User: The target is a nicotinamidase-related amidase from Betaproteobacteria.

Target sequence: MTAATAFRPDADTAVLLIDVQESFRHRPYWDPAGFEPYMARTSALLTGAAARGLPIVRILHTDGPATPDNPFSLVSGHVRPMAELANVPIAAEFLKRRHSALAGTGLSIWLTEHGIRRLIVAGIRTEQCCETTTRHASDEGWTVDYVTEATLTFPIRHASGVVVGVDELKLRTEVALQDRFAQIVDVEAALDRATQRSAVAA

Starting minibinder: MSDEDLTPAQREMFAEFMEILRNNYGLDPDDPAVTEAEFAAALKIFMRDFNVSPEDAAALEARLEAELEERRRRQ

The predicted pose of the binder on its target:
Amino acid sequence: MTAATAFRPDADTAVLLIDVQESFRHRPYWDPAGFEPYMARTSALLTGAAARGLPIVRILHTDGPATPDNPFSLVSGHVRPMAELANVPIAAEFLKRRHSALAGTGLSIWLTEHGIRRLIVAGIRTEQCCETTTRHASDEGWTVDYVTEATLTFPIRHASGVVVGVDELKLRTEVALQDRFAQIVDVEAALDRATQRSAVAA
Amino acid sequence: MSDEDLTPAQREMFAEFMEILRNNYGLDPDDPAVTEAEFAAALKIFMRDFNVSPEDAAALEARLEAELEERRRRQ
Repeated sequence: MTAATAFRPDADTAVLLIDVQESFRHRPYWDPAGFEPYMARTSALLTGAAARGLPIVRILHTDGPATPDNPFSLVSGHVRPMAELANVPIAAEFLKRRHSALAGTGLSIWLTEHGIRRLIVAGIRTEQCCETTTRHASDEGWTVDYVTEATLTFPIRHASGVVVGVDELKLRTEVALQDRFAQIVDVEAALDRATQRSAVAA
Repeated sequence: MSDEDLTPAQREMFAEFMEILRNNYGLDPDDPAVTEAEFAAALKIFMRDFNVSPEDAAALEARLEAELEERRRRQ
């Protein structure tokens, strides 16, 4: 059998690790500024989740031409976990082709089969696949904890020429998601909430 | 390489890979738009990310080649 990591069978919370893959290092917009703090927070989340027996589900993105010069093609060799996460224990791995990890994948079936009701969202990019997946999961009935500090993004140029920076993108994502689609949490709160399962009915 | 050439554990592992390939990786072996290079890359992803031993990796690669040969005959 594979070396997929065992997790608590009664865990109702999973970590979705979205698109944390080498492909991004090969994009023209890749900027290593901010990467070390992001990876430190992400590693803390994953270490804490593993220590609590929570399943970590890795999502990798592939799209575009199936050629070696497309870093998001499977044949490029870059659709693979970033090297910093080589030893992360995962319960499952999915490839997605759309912004939402739930779109066109078996992820929703996997989550349902394992009794998952809450998702801790981390990954790349804050306002793209992480946000899209969060909105989609909330509409499908999952509770979402969005860990902004465990997401990464890059400045985006508006058609007007204005550049929207990372901090503003993250703030706008939080404003859009908070209290409608997700609870905005830091790493410690996400892990604390995962261990405070609804064992007590009101 | 056929299933008979695999150990029971390797047969189960290849069956799991084929389920993951179709259900988790979205690479339907019957979809003519999926290239052989994509199937090979997906097996490498699976073997790396689920820590498949070198011995089992060689067996799974040979088994995938047999699957791809059968796919070619259907084309």

Model: All structures and binding effects discussed here are computed predictions, not measurements.

User: The binder's Ala37 grazes target Val75, and its neighbor Glu38 rests against target Ala66. Is A37S+E38G harmful or helpful?

Model: Very harmful, the predictions suggest. No reliable bound arrangement emerges, so the starting design remains the parent sequence. Serine and glycine both favor helices less than the residues they replace and may loosen the binder's second helix, though their effects cannot be separated.

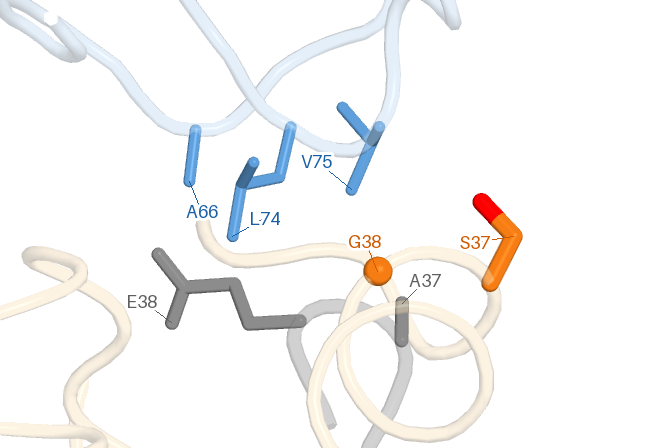
A37S+E38G, with old side chains in gray, new ones in orange, and target Ala66, Leu74 and Val75 in blue. These views use one predicted model apiece and draw its polar contacts as dashes; only those that persist from model to model count as bonds in the text.

User: Ile45, on that same helix, only brushes target Leu74, Val79 and Glu93. How does I45M change affinity for the target?

Model: It probably raises it, by a large predicted margin. Met45 packs against Leu95 on a target strand. Its longer, unbranched side chain seems to reach a hydrophobic partner that isoleucine cannot. This mutant becomes the parent sequence.

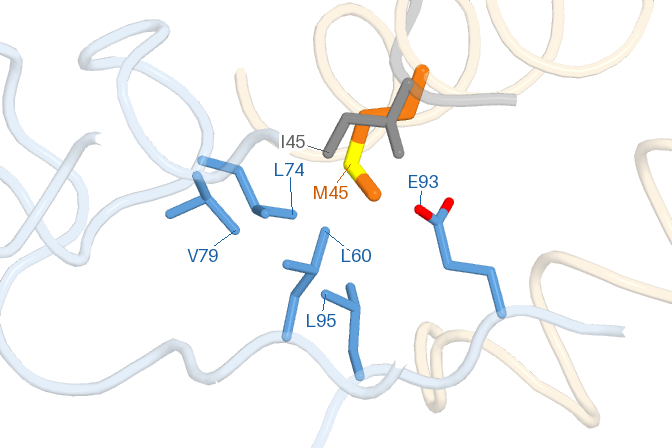
I45M with target Leu60, Leu74, Val79, Glu93 and Leu95.

User: Binder Glu16, in the first helix, lies against target Met1, while binder Glu38 meets target Ala66. Verdict on E16T+E38R?

Model: Strongly detrimental in the model, with no convincing complex. Threonine's branching may strain the helix, and arginine reverses a charge at the interface, but there are no contacts to show which matters.

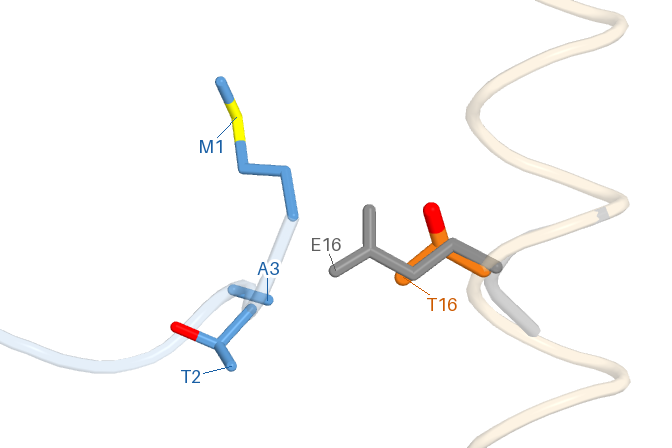
E16T overlaid on the parent's pose, with target Met1, Thr2 and Ala3.

User: Binder Tyr25 hydrogen-bonds to target Glu93, packs against it and Leu95, and bonds through its own backbone to target Arg97. Binder Glu16 touches target Met1. Is E16V+Y25M harmful or helpful?

Model: Harmful, apparently, and the predicted loss is large. The binder cannot be placed with confidence. Methionine lacks tyrosine's ring and hydroxyl, which could undo the hold on the target strand, although valine, a poor helix former, may contribute too.

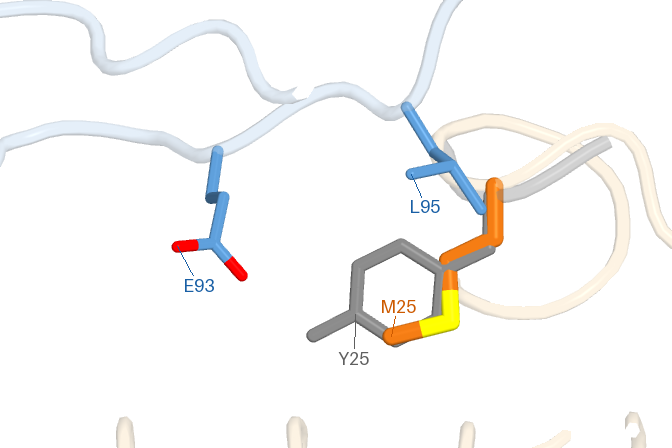
Y25M with target Glu93 and Leu95.

User: Binder Ala37 hardly reaches target Val75, and binder Asp49 sits against target Glu93, another negative charge. How does A37L+D49R change affinity?

Model: It is predicted to rise. Leu37 packs against Val75 on a target helix, while Arg49 lies along target Ile90 and Ala92 and hydrogen-bonds to the backbone of Ala91. Fuller hydrophobic contact and relief of charge repulsion are both plausible reasons. The two substitutions join Met45 in the parent sequence.

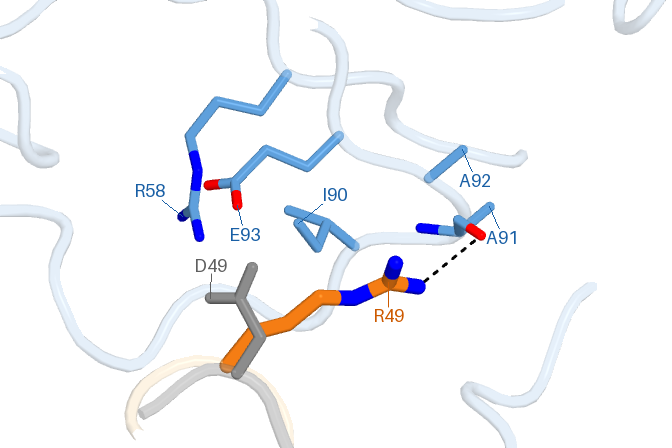
D49R with target Arg58, Ile90, Ala91, Ala92 and Glu93.

User: Phe46, in the binder's second helix, leans on target Met1. Verdict on F46M?

Model: Highly detrimental, as computed. Met46 finds no lasting partner. Elsewhere, binder Met45 loses target Leu95, binder Arg48 loses target Arg80, and binder Arg49 trades its bond to target Ala91 for contact with Glu93. The aromatic ring may therefore help seat the whole helix.

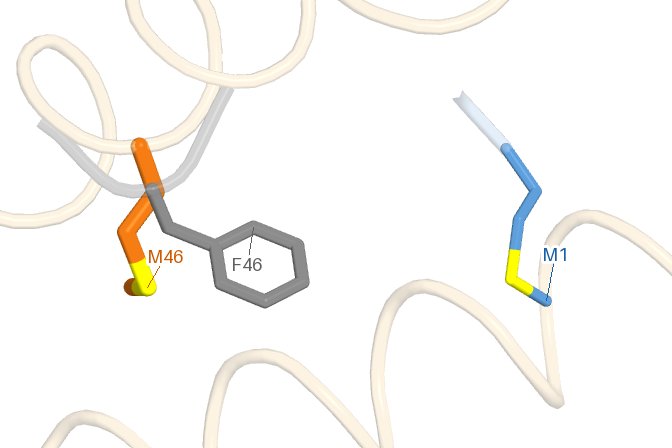
F46M with target Met1.

User: Binder Arg48 touches target Arg80 despite their like charges, and binder Arg49 holds the target's Ile90 to Ala92 stretch. Is R48E+R49Y harmful or helpful?

Model: Harmful, according to the prediction. Glu48 forms a salt bridge with target Arg80, and Tyr49 packs against target Ile90, Ala92 and Glu93 while bonding to the Ala91 and Ala92 backbone. These favorable-looking contacts do not explain the decline, though binder Phe50 does lose touch with target Met1.

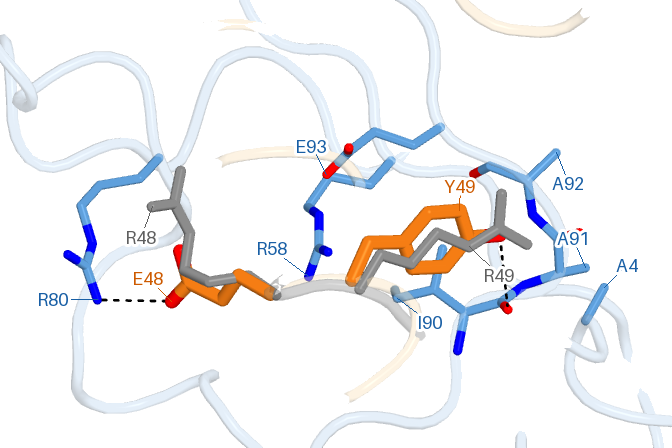
R48E+R49Y with target residues including Arg80, Ile90, Ala91, Ala92 and Glu93.

User: Ala33 sits in a binder loop and has no consistent contact with the target. How does A33E change affinity?

Model: It probably leaves it about unchanged, going by the model. Glu33 also has no regular partner, so its charge presumably faces solvent. The parent sequence keeps alanine.

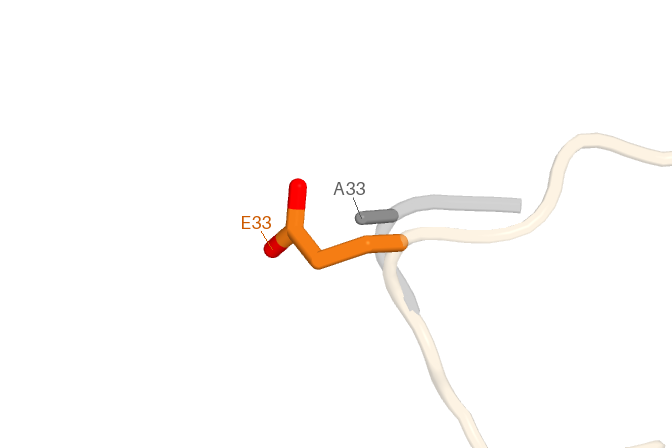
A33E, with no target residue near enough to draw.

User: Binder Asn24 hydrogen-bonds to the backbone of target Glu93, packs against Phe94, and pairs backbone to backbone with Leu95. Binder Glu38 now touches target Ala66 and Leu74. Verdict on N24Y+E38K?

Model: Predicted to be severely detrimental, leaving no trustworthy binding mode. A bulky tyrosine is unlikely to reproduce asparagine's close bonding to the strand, and lysine reverses the charge at position 38. Either could be responsible.

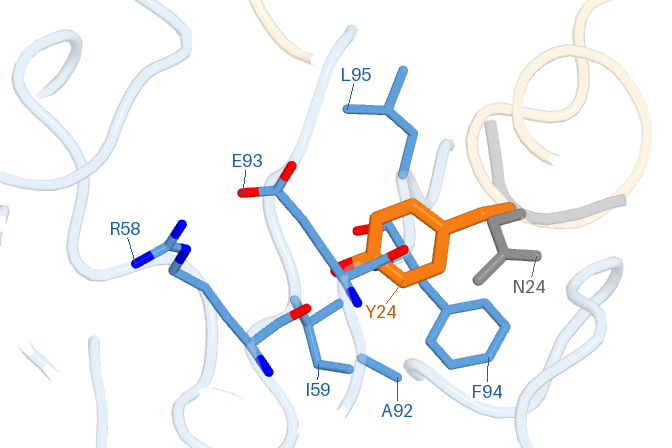
N24Y overlaid on the parent's pose, with target residues including Glu93, Phe94 and Leu95.

User: The binder's Glu16 and Phe50 both rest on target Met1. Is E16R+F50L harmful or helpful?

Model: Harmful, it appears from the modelling. Neither Arg16 nor Leu50 keeps a stable target contact. The original pair probably helps cradle that methionine from both binder helices, but the cost cannot be assigned to one substitution.

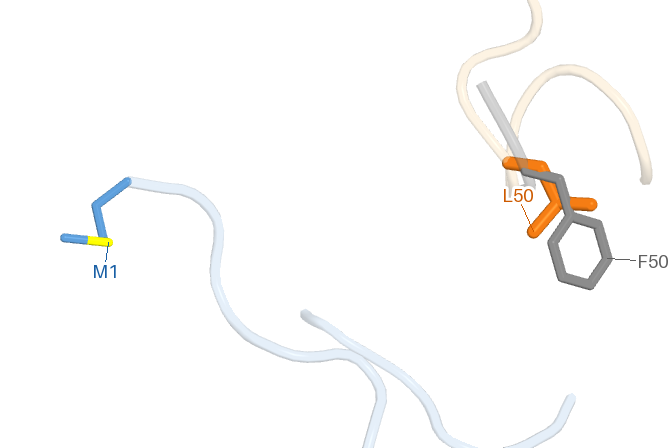
F50L with target Met1.

User: Binder Met45 meets target Leu95, and binder Arg49 engages target Ile90, Ala91 and Ala92. How does M45H+R49L change affinity?

Model: It is expected to fall. His45 touches target Arg80 and hydrogen-bonds to Glu93, while Leu49 only skims target Arg58, Ile90 and Glu93. Binder Arg48 also stops packing against target Arg80. The new polar bond seemingly cannot repay the lost packing and backbone bond.

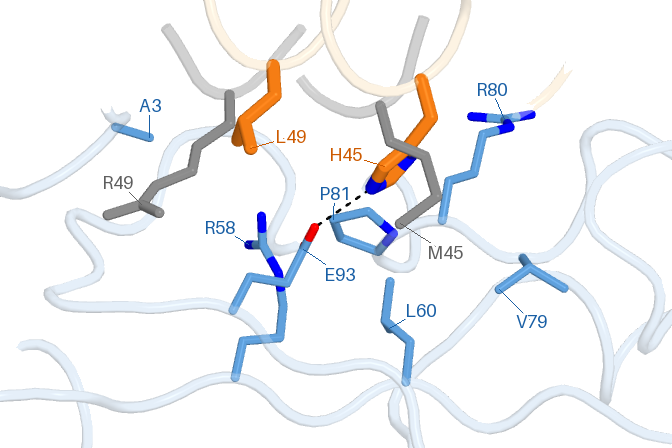
M45H+R49L with target residues including Arg58, Arg80 and Glu93.

User: Leu27, in the binder's loop, lightly contacts target Leu74 and Arg97, and binder Arg49 still lies along target Ile90 to Ala92. Verdict on L27D+R49D?

Model: Very detrimental in the prediction, which yields no dependable complex. Asp49 may restore repulsion with target Glu93, and Asp27 puts a charge near a hydrophobic patch. Earlier designs dock with Asp49, so that residue alone is unlikely to explain everything.

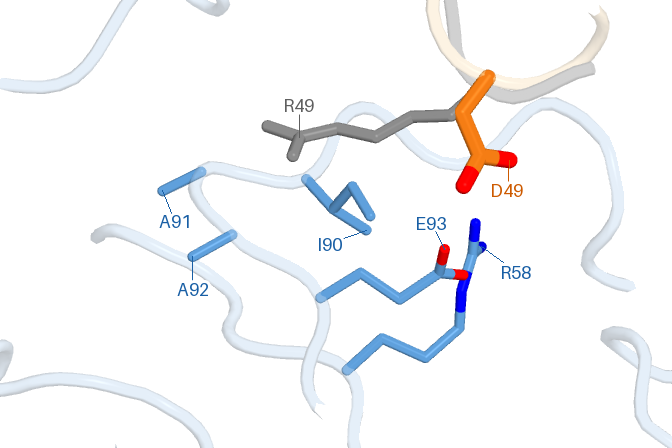
R49D overlaid on the parent's pose, with target Arg58 and Ile90 through Glu93.

User: Binder Glu16 contacts target Met1, and binder Leu27 is just within reach of target Leu74 and Arg97. Is E16D+L27P harmful or helpful?

Model: Harmful, and greatly so by the computed result. No bound position is well supported. Aspartate keeps the charge but is shorter and less suited to a helix, while proline could distort the loop after binder Tyr25. Both explanations are tentative.

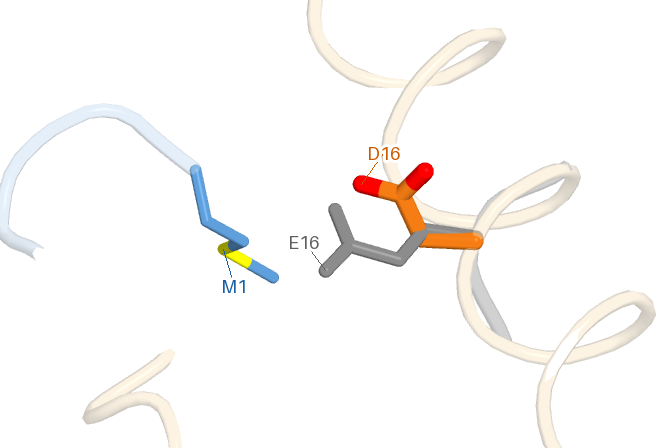
E16D overlaid on the parent's pose, with target Met1.

User: Binder Asn24 bonds to the target's Glu93 to Leu95 strand, and binder Ala41, in the second helix, nestles against target Leu74. How does N24I+A41F change affinity?

Model: It probably lowers it sharply, and the prediction gives no credible docking. Isoleucine cannot make side-chain hydrogen bonds, and phenylalanine may be too large for alanine's space. This mutant does not distinguish the two effects.

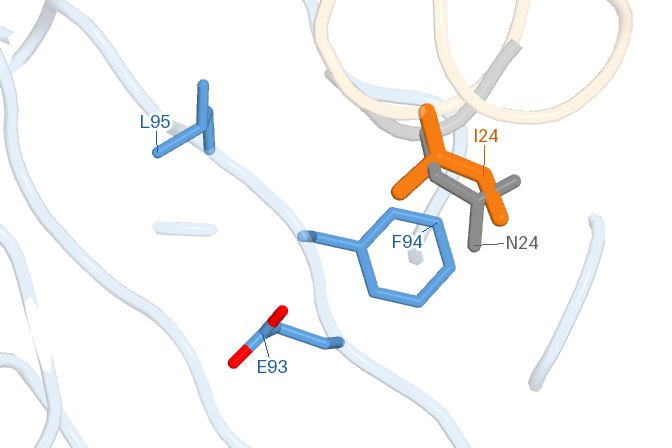
N24I overlaid on the parent's pose, with target Glu93, Phe94 and Leu95.

User: Gly26, in the binder's loop, makes only glancing contact with target Arg97. Verdict on G26Q?

Model: Roughly neutral, as predicted. Gln26 gains a hydrogen bond to the backbone of target Gly104, but ordering a flexible side chain and stripping away its water may cancel the benefit. The parent sequence keeps glycine.

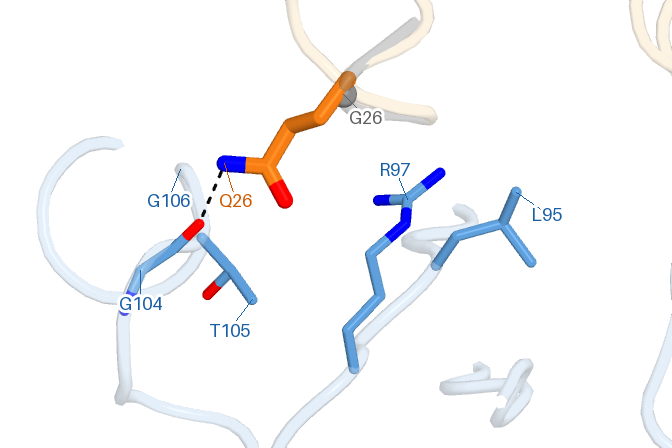
G26Q with target Leu95, Arg97, Gly104, Thr105 and Gly106.

User: Binder Gly26 sits at the edge of target Arg97, and binder Phe50 packs against target Met1. Is G26E+F50W harmful or helpful?

Model: Harmful, the model indicates. Glu26 only grazes target Leu95, Arg97 and Gly104 through Gly106, while Trp50 keeps target Met1 and adds Ala3. The contacts offer no clear reason for the loss.

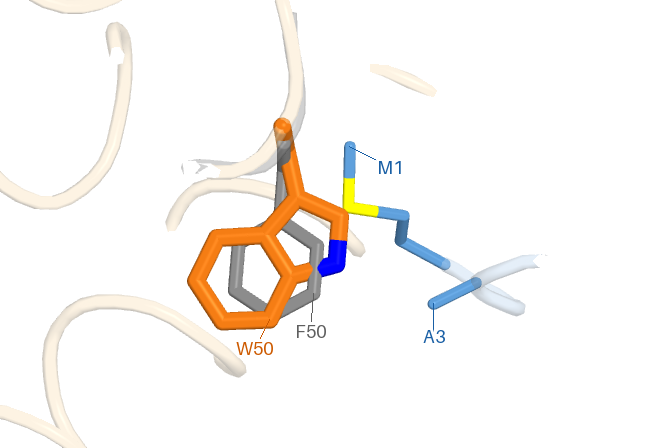
F50W with target Met1 and Ala3.

User: Which design ranks best overall?

Model: The one carrying A37L+I45M+D49R. It is predicted to bind far better than the starting design, with a confidently modelled interface.

Its sequence: MSDEDLTPAQREMFAEFMEILRNNYGLDPDDPAVTELEFAAALKMFMRRFNVSPEDAAALEARLEAELEERRRRQ

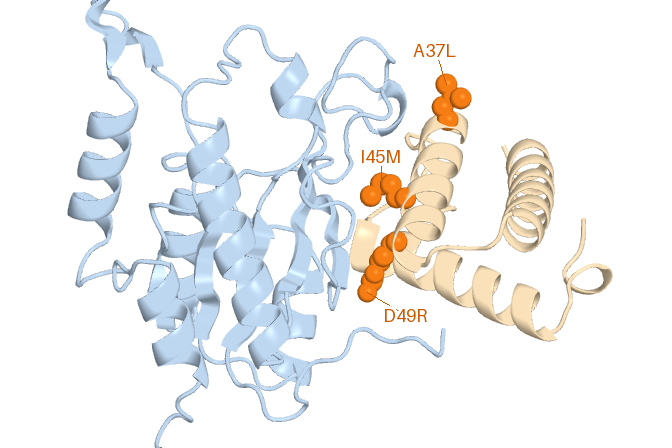
The whole final complex, with the target in pale blue, the binder in pale orange, and side chains that differ from the start as orange spheres.

User: What does this target want from a binder?

Model: The predictions favor a binder that grips the target's Glu93 to Leu95 strand with both hydrogen bonds and hydrophobic packing. On the binder, that means a small amide at Asn24, a hydroxyl-bearing ring at Tyr25, and a long, flexible, nonpolar side chain at Met45, the only gain shown by a single substitution.

They also favor leucine at binder position 37, against target Val75, together with arginine at 49, along target Ile90 to Ala92. The binder's Glu38 and small Ala41 cover target Leu74, while its Glu16 and aromatic Phe46 and Phe50 gather around target Met1. Of these retained residues, only Phe46 is shown to matter on its own, since the others change only in pairs.

The predictions argue against losing that ring, placing an acid at position 49 beside target Glu93, or disturbing the strand-binding residues. Less certainly, they discourage poor helix formers at 16 and 38, and aspartate or proline at 27. Extra hydrogen bonds or salt bridges do not guarantee better predicted binding, particularly when existing packing is lost.